# Substitutions in a nanobody against a thiamine-binding protein domain

The target is a bacterial thiamine-binding protein domain-containing protein, possibly a single domain of it: MIAEISVVPVGEEVDLASHVAKVIKVIHESGLDYKLNAMSTVVEGDSDSVFDLIKKCHNTMLETAQRVYTVIKLDERKDTDKKVKMIEHKVRSAEKELEKILKK

The starting binder is a 124-residue nanobody (VHH): QVQLVESGGGLVQTGDSLRLSCAASGRTSYIQAMGWFRQAPGKERELVAAIYFFDGKTYYADFAKGRFTISRDNAKNMLYLRMSSLKPEDTAVYYCAATETHFTELRESSFDYWGQGTQVTVSS

Computed backbone of the complex, before any changes:
């Protein structure tokens, strides 16, 4: 399972960098593969581990924010080659198709 | 994008020490790990050492343990490989590489950005 996770604190005194750092620490400590993006984090792992991590990220933000807005995108495939990580595969597939387009 | 430029390669004698440097430039704030790979003629490129940026944890291939040290300077965006007790078997092109993804296991396919390489030649 691959998930794109965005956990946003809502409030008047928001030190976004500090709040995001706490959530990133939780993601790091989960032992899952992850990629940090400008507005989200992509994680890859088994379904139970990914859902457990999502819950932890949301609840961690709630410890210091009065309101949390969380957006989640999930992508799951059957028969995935376990030797190739979905994080690596998605980006490389898009780059490969872009190369075809640019060579026209 | 991230650009990587290696330096510090050259011809040395068995038993010598050498320090490789890699300058990272461009959009470096998303880098999660950097590493050194090497490729000897007719062989596959192999991981030498890597460092995770989040916690500073390091990985070394078995042949590198005790002889090579990976380090970085965050302020200068520099990655280093200090090589000591060099052997003819260490003769290779050495590549700097970087990834924006935190992988629990690092391999060649884990890395998004690559330098052009620097030649290290160890004479007997």
């Amino acid at each position: 399972m691959i998930a794109e996770i965005s956990v946003v604190p809502v409030g008047e005194e928001v030190d976004l960098a500090s709040h995001v750092a706490k959530v990133i620490k939780v993601i790091h400590e989960s032992g899952l593969d992850y990629k940090l993006n400008a507005m989200s984090t992509v994680v890859e792992g088994d379904s139970d581990s990914v859902f457990d991590l999502i819950k932890k990220c949301h609840n961690t933000m709630l410890e210091t924010a009065q309101r949390v807005y969380t957006v989640i995108k999930l992508d799951e495939r059957k028969d995935t080659d376990k030797k190739v990580k979905m994080i690596e595969h998605k980006v490389r597939s898009a780059e490969k198709e872009l190369e075809k387009i640019l060579k026209k | 994008q991230v650009q990587l430029v290696e330096s510090g390669g050259g011809l040395v004698q068995t038993g010598d020490s050498l320090r490789l440097s890699c300058a990272a430039s461009g959009r470096t704030s998303y880098i999660q790990a950097m590493g050194w790979f090497r490729q000897a003629p007719g062989k596959e490129r192999e991981l030498v050492a890597a460092i995770y940026f989040f916690d500073g944890k390091t990985y070394y291939a078995d042949f590198a343990k005790g002889r090579f040290t990976i380090s970085r300077d965050n302020a200068k965006n520099m990655l280093y490989l200090r090589m000591s007790s060099l052997k003819p078997e260490d003769t290779a092109v050495y590549y700097c590489a970087a990834t924006e993804t935190h992988f629990t296991e690092l391999r060649e396919s884990s890395f998004d950005y690559w330098g052009q390489g620097t030649q290290v030649t160890v004479s007997s």

The structures and outcomes here are computational: a prediction, not an assay, decides each call. Numbering is sequential along each chain and follows no antibody scheme.

The site on the target includes a helix (Ile24, Lys25, His28), a strand (Asp33 to Leu36), another helical stretch (Ile87, Glu88, Arg92) and nearby loops. In the starting binder, CDR2 residues Phe54 and Asp55 meet target His28. CDR3 pairs its backbone with target Tyr34 and reaches across to target Ile87 and Glu88. Each round modifies the current lead, the best design so far.

## Round 1: Phe54Trp

All told, the Phe54Trp variant is predicted to bind much like the starting design. In CDR2, Phe54 rests against target His28. The larger tryptophan adds a hydrogen bond to that residue and reaches target Ile24 and Lys25. Meanwhile, binder Arg107 loses its hydrogen bond to the target Lys83 backbone, which may offset the new contacts. The substitution is not kept.

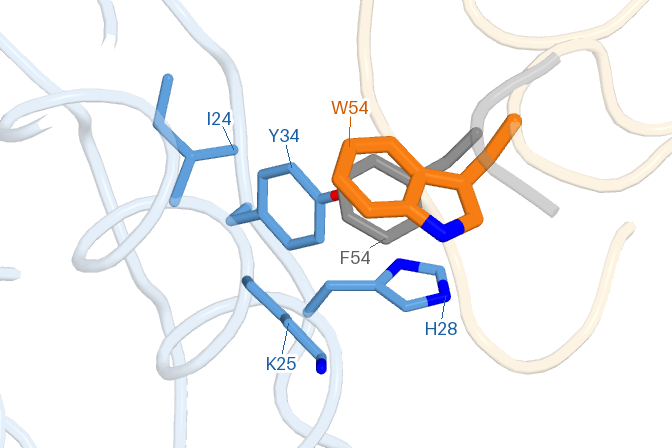
Phe54Trp beside target Ile24, Lys25 and His28, with the old side chain gray, the new one orange and target residues blue. The close-ups each come from a single predicted structure, whose polar contacts are dashed; only those that persist from model to model count as bonds in the text.

## Round 2: Thr101Pro + Phe103Ala

Per the model, binding after Thr101Pro + Phe103Ala moves downward from the current lead. In CDR3, Thr101 lies against target Lys35 and Ile87, and Phe103 against target Asp33, Lys85, Ile87 and Glu88. The variant cannot be placed reliably. Proline may distort the loop and alanine may leave a gap, but their effects are not separated.

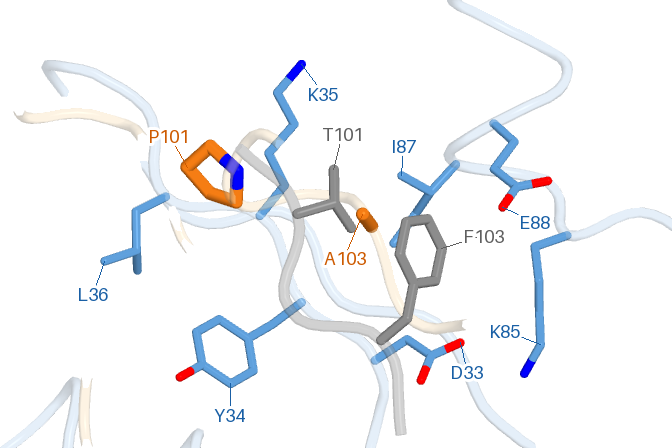
Thr101Pro + Phe103Ala laid onto the earlier pose, near target Lys35, Ile87 and Glu88.

## Round 3: Tyr30Phe + Phe54Asn + Glu100Arg + His102Met

The set Tyr30Phe + Phe54Asn + Glu100Arg + His102Met is predicted to underperform the current lead. Beforehand, binder Tyr30 (CDR1) and Glu100 (CDR3) only graze the area around target Leu36, while binder Phe54 meets target His28 and binder His102 pairs backbones with target Tyr34. No dependable pose emerges. Arginine near target Lys35 could be repelled, though no single substitution can be blamed.

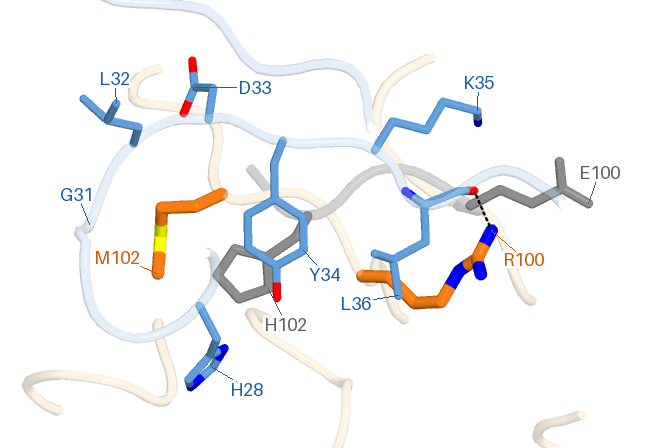
His102Met and Glu100Arg near target His28, Tyr34 and Lys35.

## Round 4: Phe54Trp + Phe103Gln

Next up is Phe54Trp + Phe103Gln, and the predicted call is enhanced binding. Binder Trp54 hydrogen-bonds to target His28. Binder Gln103 gives up phenylalanine's contact with target Lys85, stays against Asp33, Ile87 and Glu88, and adds a hydrogen bond to Glu88. Binder Ser109 loses its backbone hydrogen bond to target Arg92.

Since Phe54Trp alone changes little, the gain points to Gln103, at least alongside tryptophan. Its amide plausibly suits a spot between two acidic groups. Both substitutions enter the current lead.

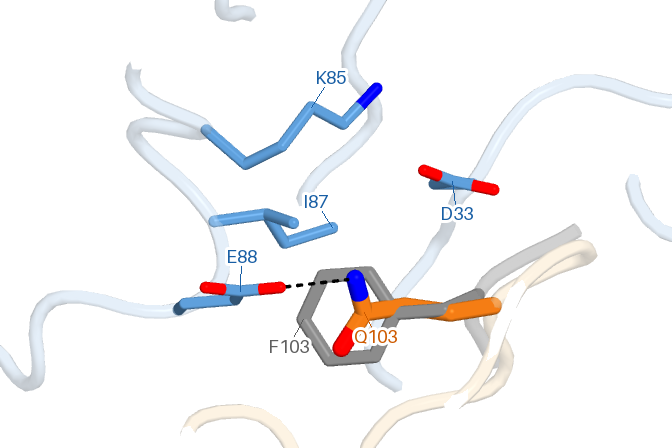
Phe103Gln among target Asp33, Lys85, Ile87 and Glu88.

## Round 5: Gln103His

The binder bearing Gln103His is expected to stick less well than the current lead. Glutamine hydrogen-bonds to target Glu88, whereas the histidine variant has no trustworthy placement. Histidine can also donate hydrogen bonds, but its rigid ring may not reproduce the flexible amide's geometry. Gln103 stays.

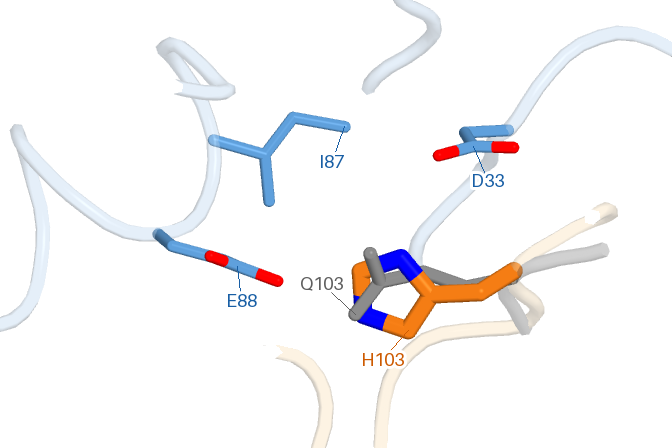
Gln103His beside target Asp33, Ile87 and Glu88.

## Round 6: Trp54Tyr

The computed binding call for Trp54Tyr is essentially no change. Tyrosine still leans on target His28 but lacks tryptophan's hydrogen bond to it, suggesting that this bond is dispensable here. The current lead keeps Trp54.

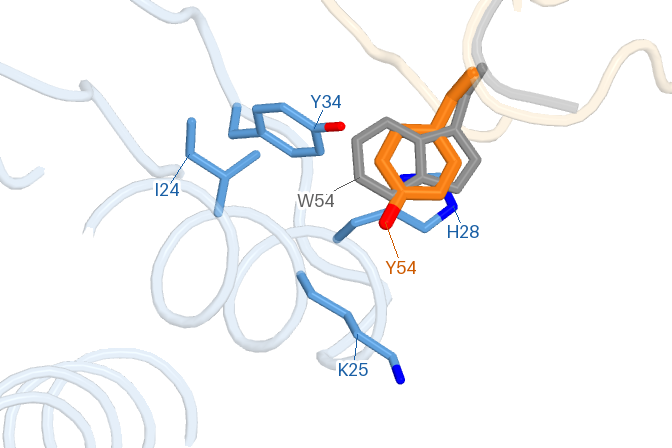
Trp54Tyr near target Ile24, Lys25 and His28.

## Round 7: His102Tyr

All told, the His102Tyr variant is predicted to bind more strongly than the current lead. Both CDR3 side chains sit against target His28 and Tyr34, and the backbone hydrogen bond with Tyr34 persists. The unchanged contacts do not explain the gain, although the larger ring may cover this aromatic patch more fully. Tyr102 is carried forward.

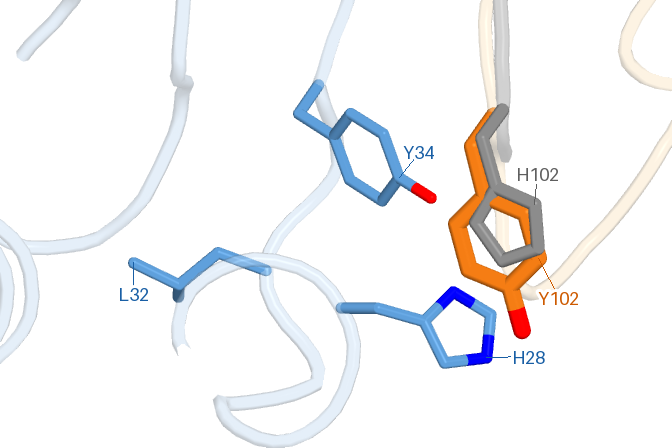
His102Tyr beside target His28, Leu32 and Tyr34.

## Round 8: Tyr102Asn + Ser109Asn

Per the model, binding after Tyr102Asn + Ser109Asn falls far below the current lead. Binder Asn102 keeps the backbone pairing and contact with target Tyr34 but no longer reaches His28. Further along CDR3, Ser109's hydrogen bond to target Glu88 gives way to a glancing contact. Either loss could matter, and backbone pairing alone appears insufficient.

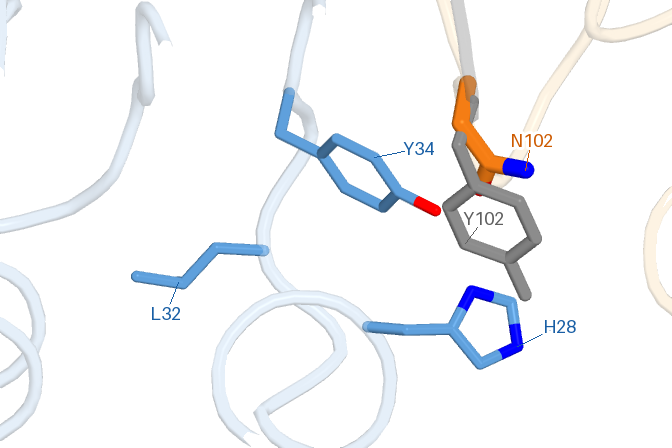
Tyr102Asn beside target His28, Leu32 and Tyr34.

## Round 9: Thr101Lys + Gln103Tyr

The set Thr101Lys + Gln103Tyr underperforms the current lead by a wide predicted margin. Its pose is uncertain, so the earlier contacts are the only guide. Lysine brings positive charge to where threonine meets target Lys35 and Ile87, and tyrosine replaces the amide bonded to target Glu88. Repulsion, crowding or both may contribute.

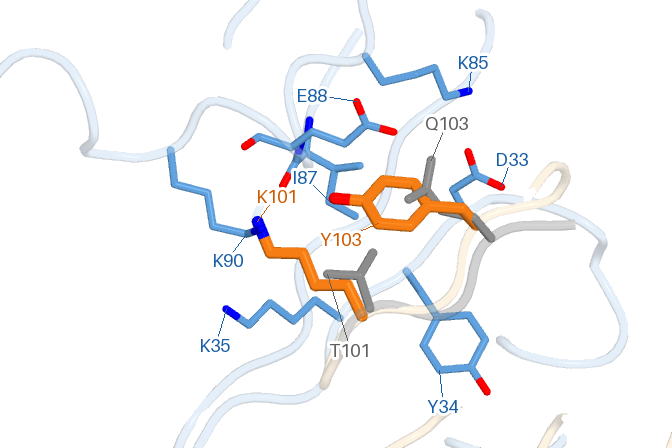
Thr101Lys + Gln103Tyr laid onto the earlier pose, near target Lys35, Ile87 and Glu88.

## Round 10: Glu100Met + Thr101His + Ser109Glu + Ser110Gly

This round looks at Glu100Met + Thr101His + Ser109Glu + Ser110Gly, and the predicted call is greatly reduced binding. In the current lead, both serines hydrogen-bond to target Glu88, while binder Thr101 contacts target Lys35 and binder Glu100 skims it. The variant finds no reliable pose. Removing both serine hydroxyls and placing an acid near Glu88 could be costly, but the substitutions cannot be judged individually.

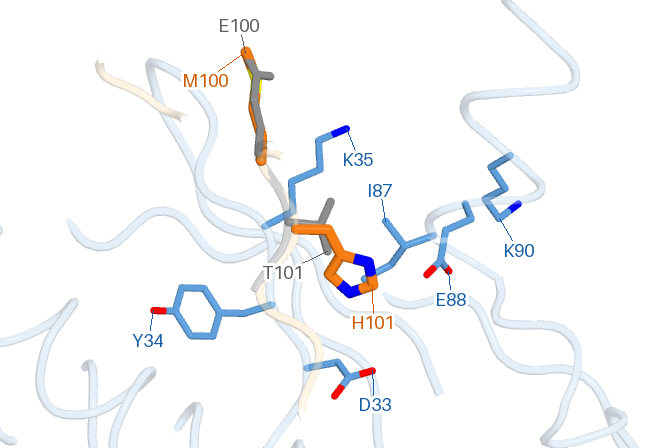
Thr101His and Glu100Met near target Lys35, Ile87 and Glu88.

## Round 11: Thr101Ile

The binder bearing Thr101Ile is predicted to stick better than the current lead. Isoleucine retains threonine's contacts with target Lys35 and Ile87 and extends to Glu88. Binder Gln103 gains a hydrogen bond to target Asp33, while binder Thr104 loses its backbone bond to that residue.

Isoleucine branches like threonine but is larger and nonpolar, which probably suits target Ile87 and the hydrocarbon stem of Lys35. It joins the current lead.

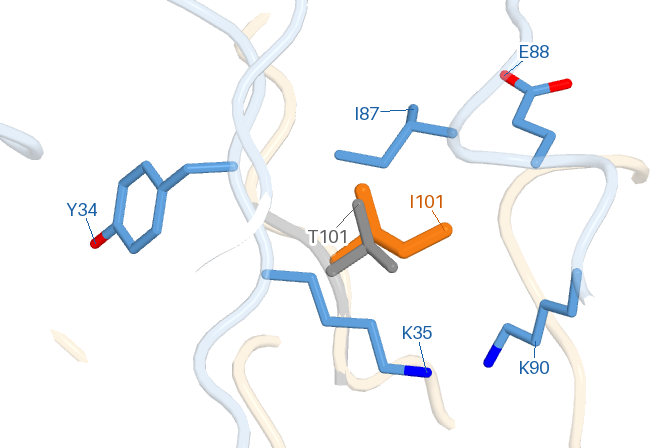
Thr101Ile among target Lys35, Ile87 and Glu88.

## Round 12: Thr104Ala

The modelled binding call for Thr104Ala is no real change. At this CDR3 position, threonine and alanine both merely brush target Asp33, so the hydroxyl seems to add little at this stage. The current lead stands.

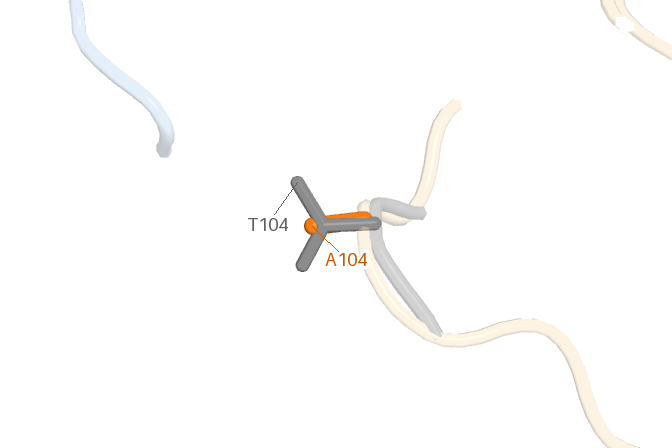
Thr104Ala, with no target residue close enough to draw.

## Round 13: Trp54Phe

All told, the Trp54Phe variant is predicted to bind more weakly than the current lead. Phenylalanine stays against target His28 but loses the hydrogen bond to it and the contact with target Ile24. These two side chains are about level in round 1, so tryptophan's advantage may depend on the surrounding interface. Trp54 stays.

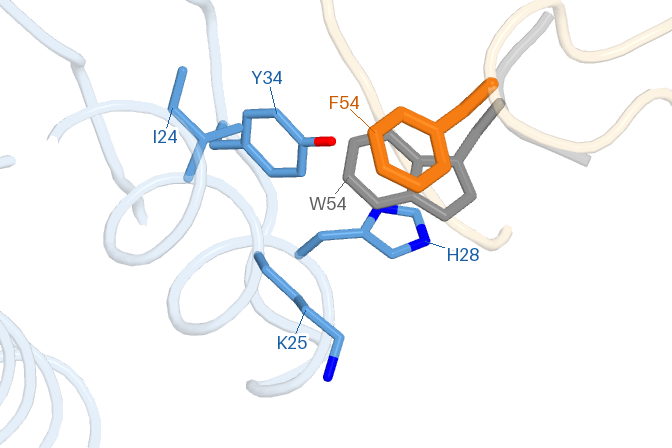
Trp54Phe near target Ile24, Lys25 and His28.

## Round 14: Ile101Glu + Tyr102Gln + Gln103Arg + Thr104Arg

Per the model, binding after Ile101Glu + Tyr102Gln + Gln103Arg + Thr104Arg drops steeply from the current lead. The replaced CDR3 stretch supplies nonpolar contact with target Ile87, a ring against His28 and Tyr34, and hydrogen bonds to Asp33 and Glu88. The variant has no credible placement. Three new charges and a lost ring may together be too much for this surface.

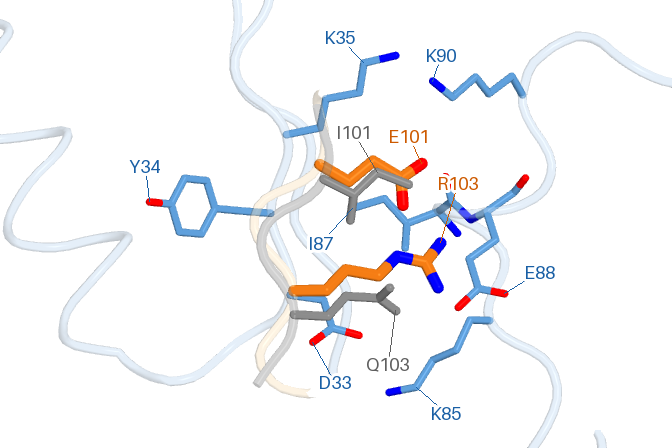
Gln103Arg and Ile101Glu laid onto the earlier pose, near target Asp33, Lys35, Ile87 and Glu88.

## Round 15: Trp54Gly

Trp54Gly is predicted to underperform the current lead. Tryptophan touches target Ile24 and His28, whereas glycine holds no consistent contact. Removing the side chain probably costs CDR2 some of its grip on this helix.

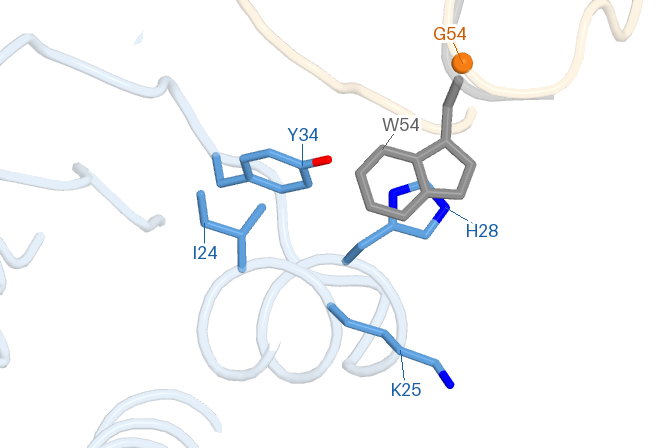
Trp54Gly near target Ile24, Lys25 and His28.

## Round 16: Gly56Asp + Thr104Ala + Ser109Ala + Asp112Gly

Next up is Gly56Asp + Thr104Ala + Ser109Ala + Asp112Gly, and the predicted call is enhanced binding. CDR2 position 56 makes no lasting target contact before or after, and CDR3 position 104 still only grazes target Asp33. Binder Ala109 trades serine's hydrogen bond to target Glu88 for faint contact with Glu88 and Arg92. Binder Gly112 loses aspartate's salt bridge to target Lys90.

These contacts do not explain the gain. Thr104Ala is neutral alone, and none of the others is tested singly. All four are kept.

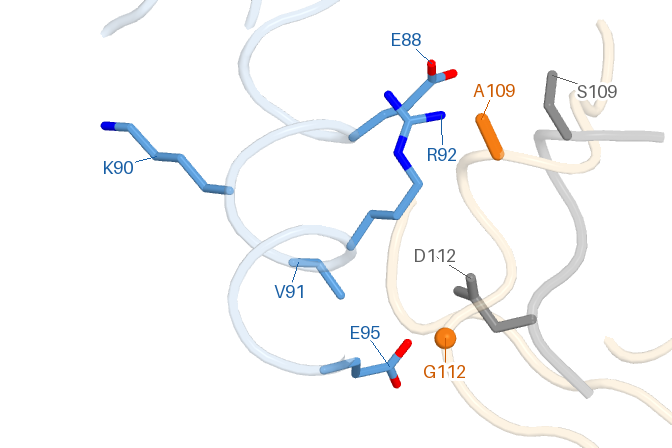
Ser109Ala and Asp112Gly near target Glu88, Lys90 and Arg92.

## The resulting design

The best design overall is: QVQLVESGGGLVQTGDSLRLSCAASGRTSYIQAMGWFRQAPGKERELVAAIYFWDDKTYYADFAKGRFTISRDNAKNMLYLRMSSLKPEDTAVYYCAATEIYQAELREASFGYWGQGTQVTVSS

It carries Phe54Trp + Gly56Asp + Thr101Ile + His102Tyr + Phe103Gln + Thr104Ala + Ser109Ala + Asp112Gly. Its predicted binding is far better than the starting design's, with moderate confidence in the modelled interface.

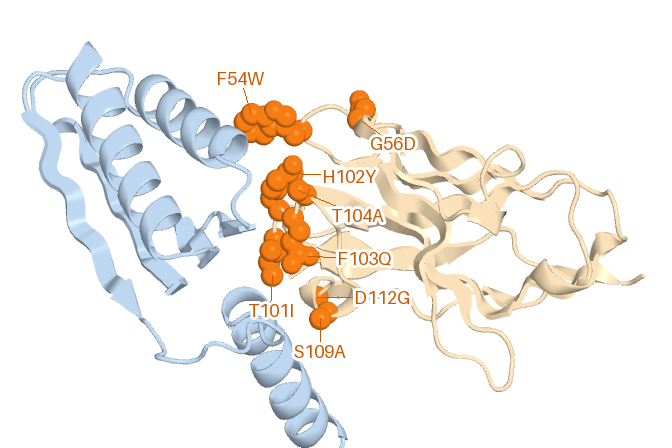
The whole final complex, with the target pale blue, the binder pale orange and side chains that differ from the start as orange spheres.

## What this target wants

The predictions favor an interface built on binder positions 101 to 103. At 101, they prefer a branched, nonpolar side chain against target Lys35 and Ile87. At 102, they prefer tyrosine against target His28 and Tyr34, with the backbone paired to the strand. At 103, they prefer glutamine, hydrogen-bonded to target Asp33 and Glu88. CDR2 position 54 does best with a large aromatic against target His28: tryptophan, or tyrosine in the one setting tested. Binder positions 104 and 109 can both be alanine in the final combination.

The predictions argue against glycine at 54 and histidine at 103. They also disfavor combinations that put charge or proline into positions 101 to 103 or remove the ring at 102, although those substitutions are never tested alone.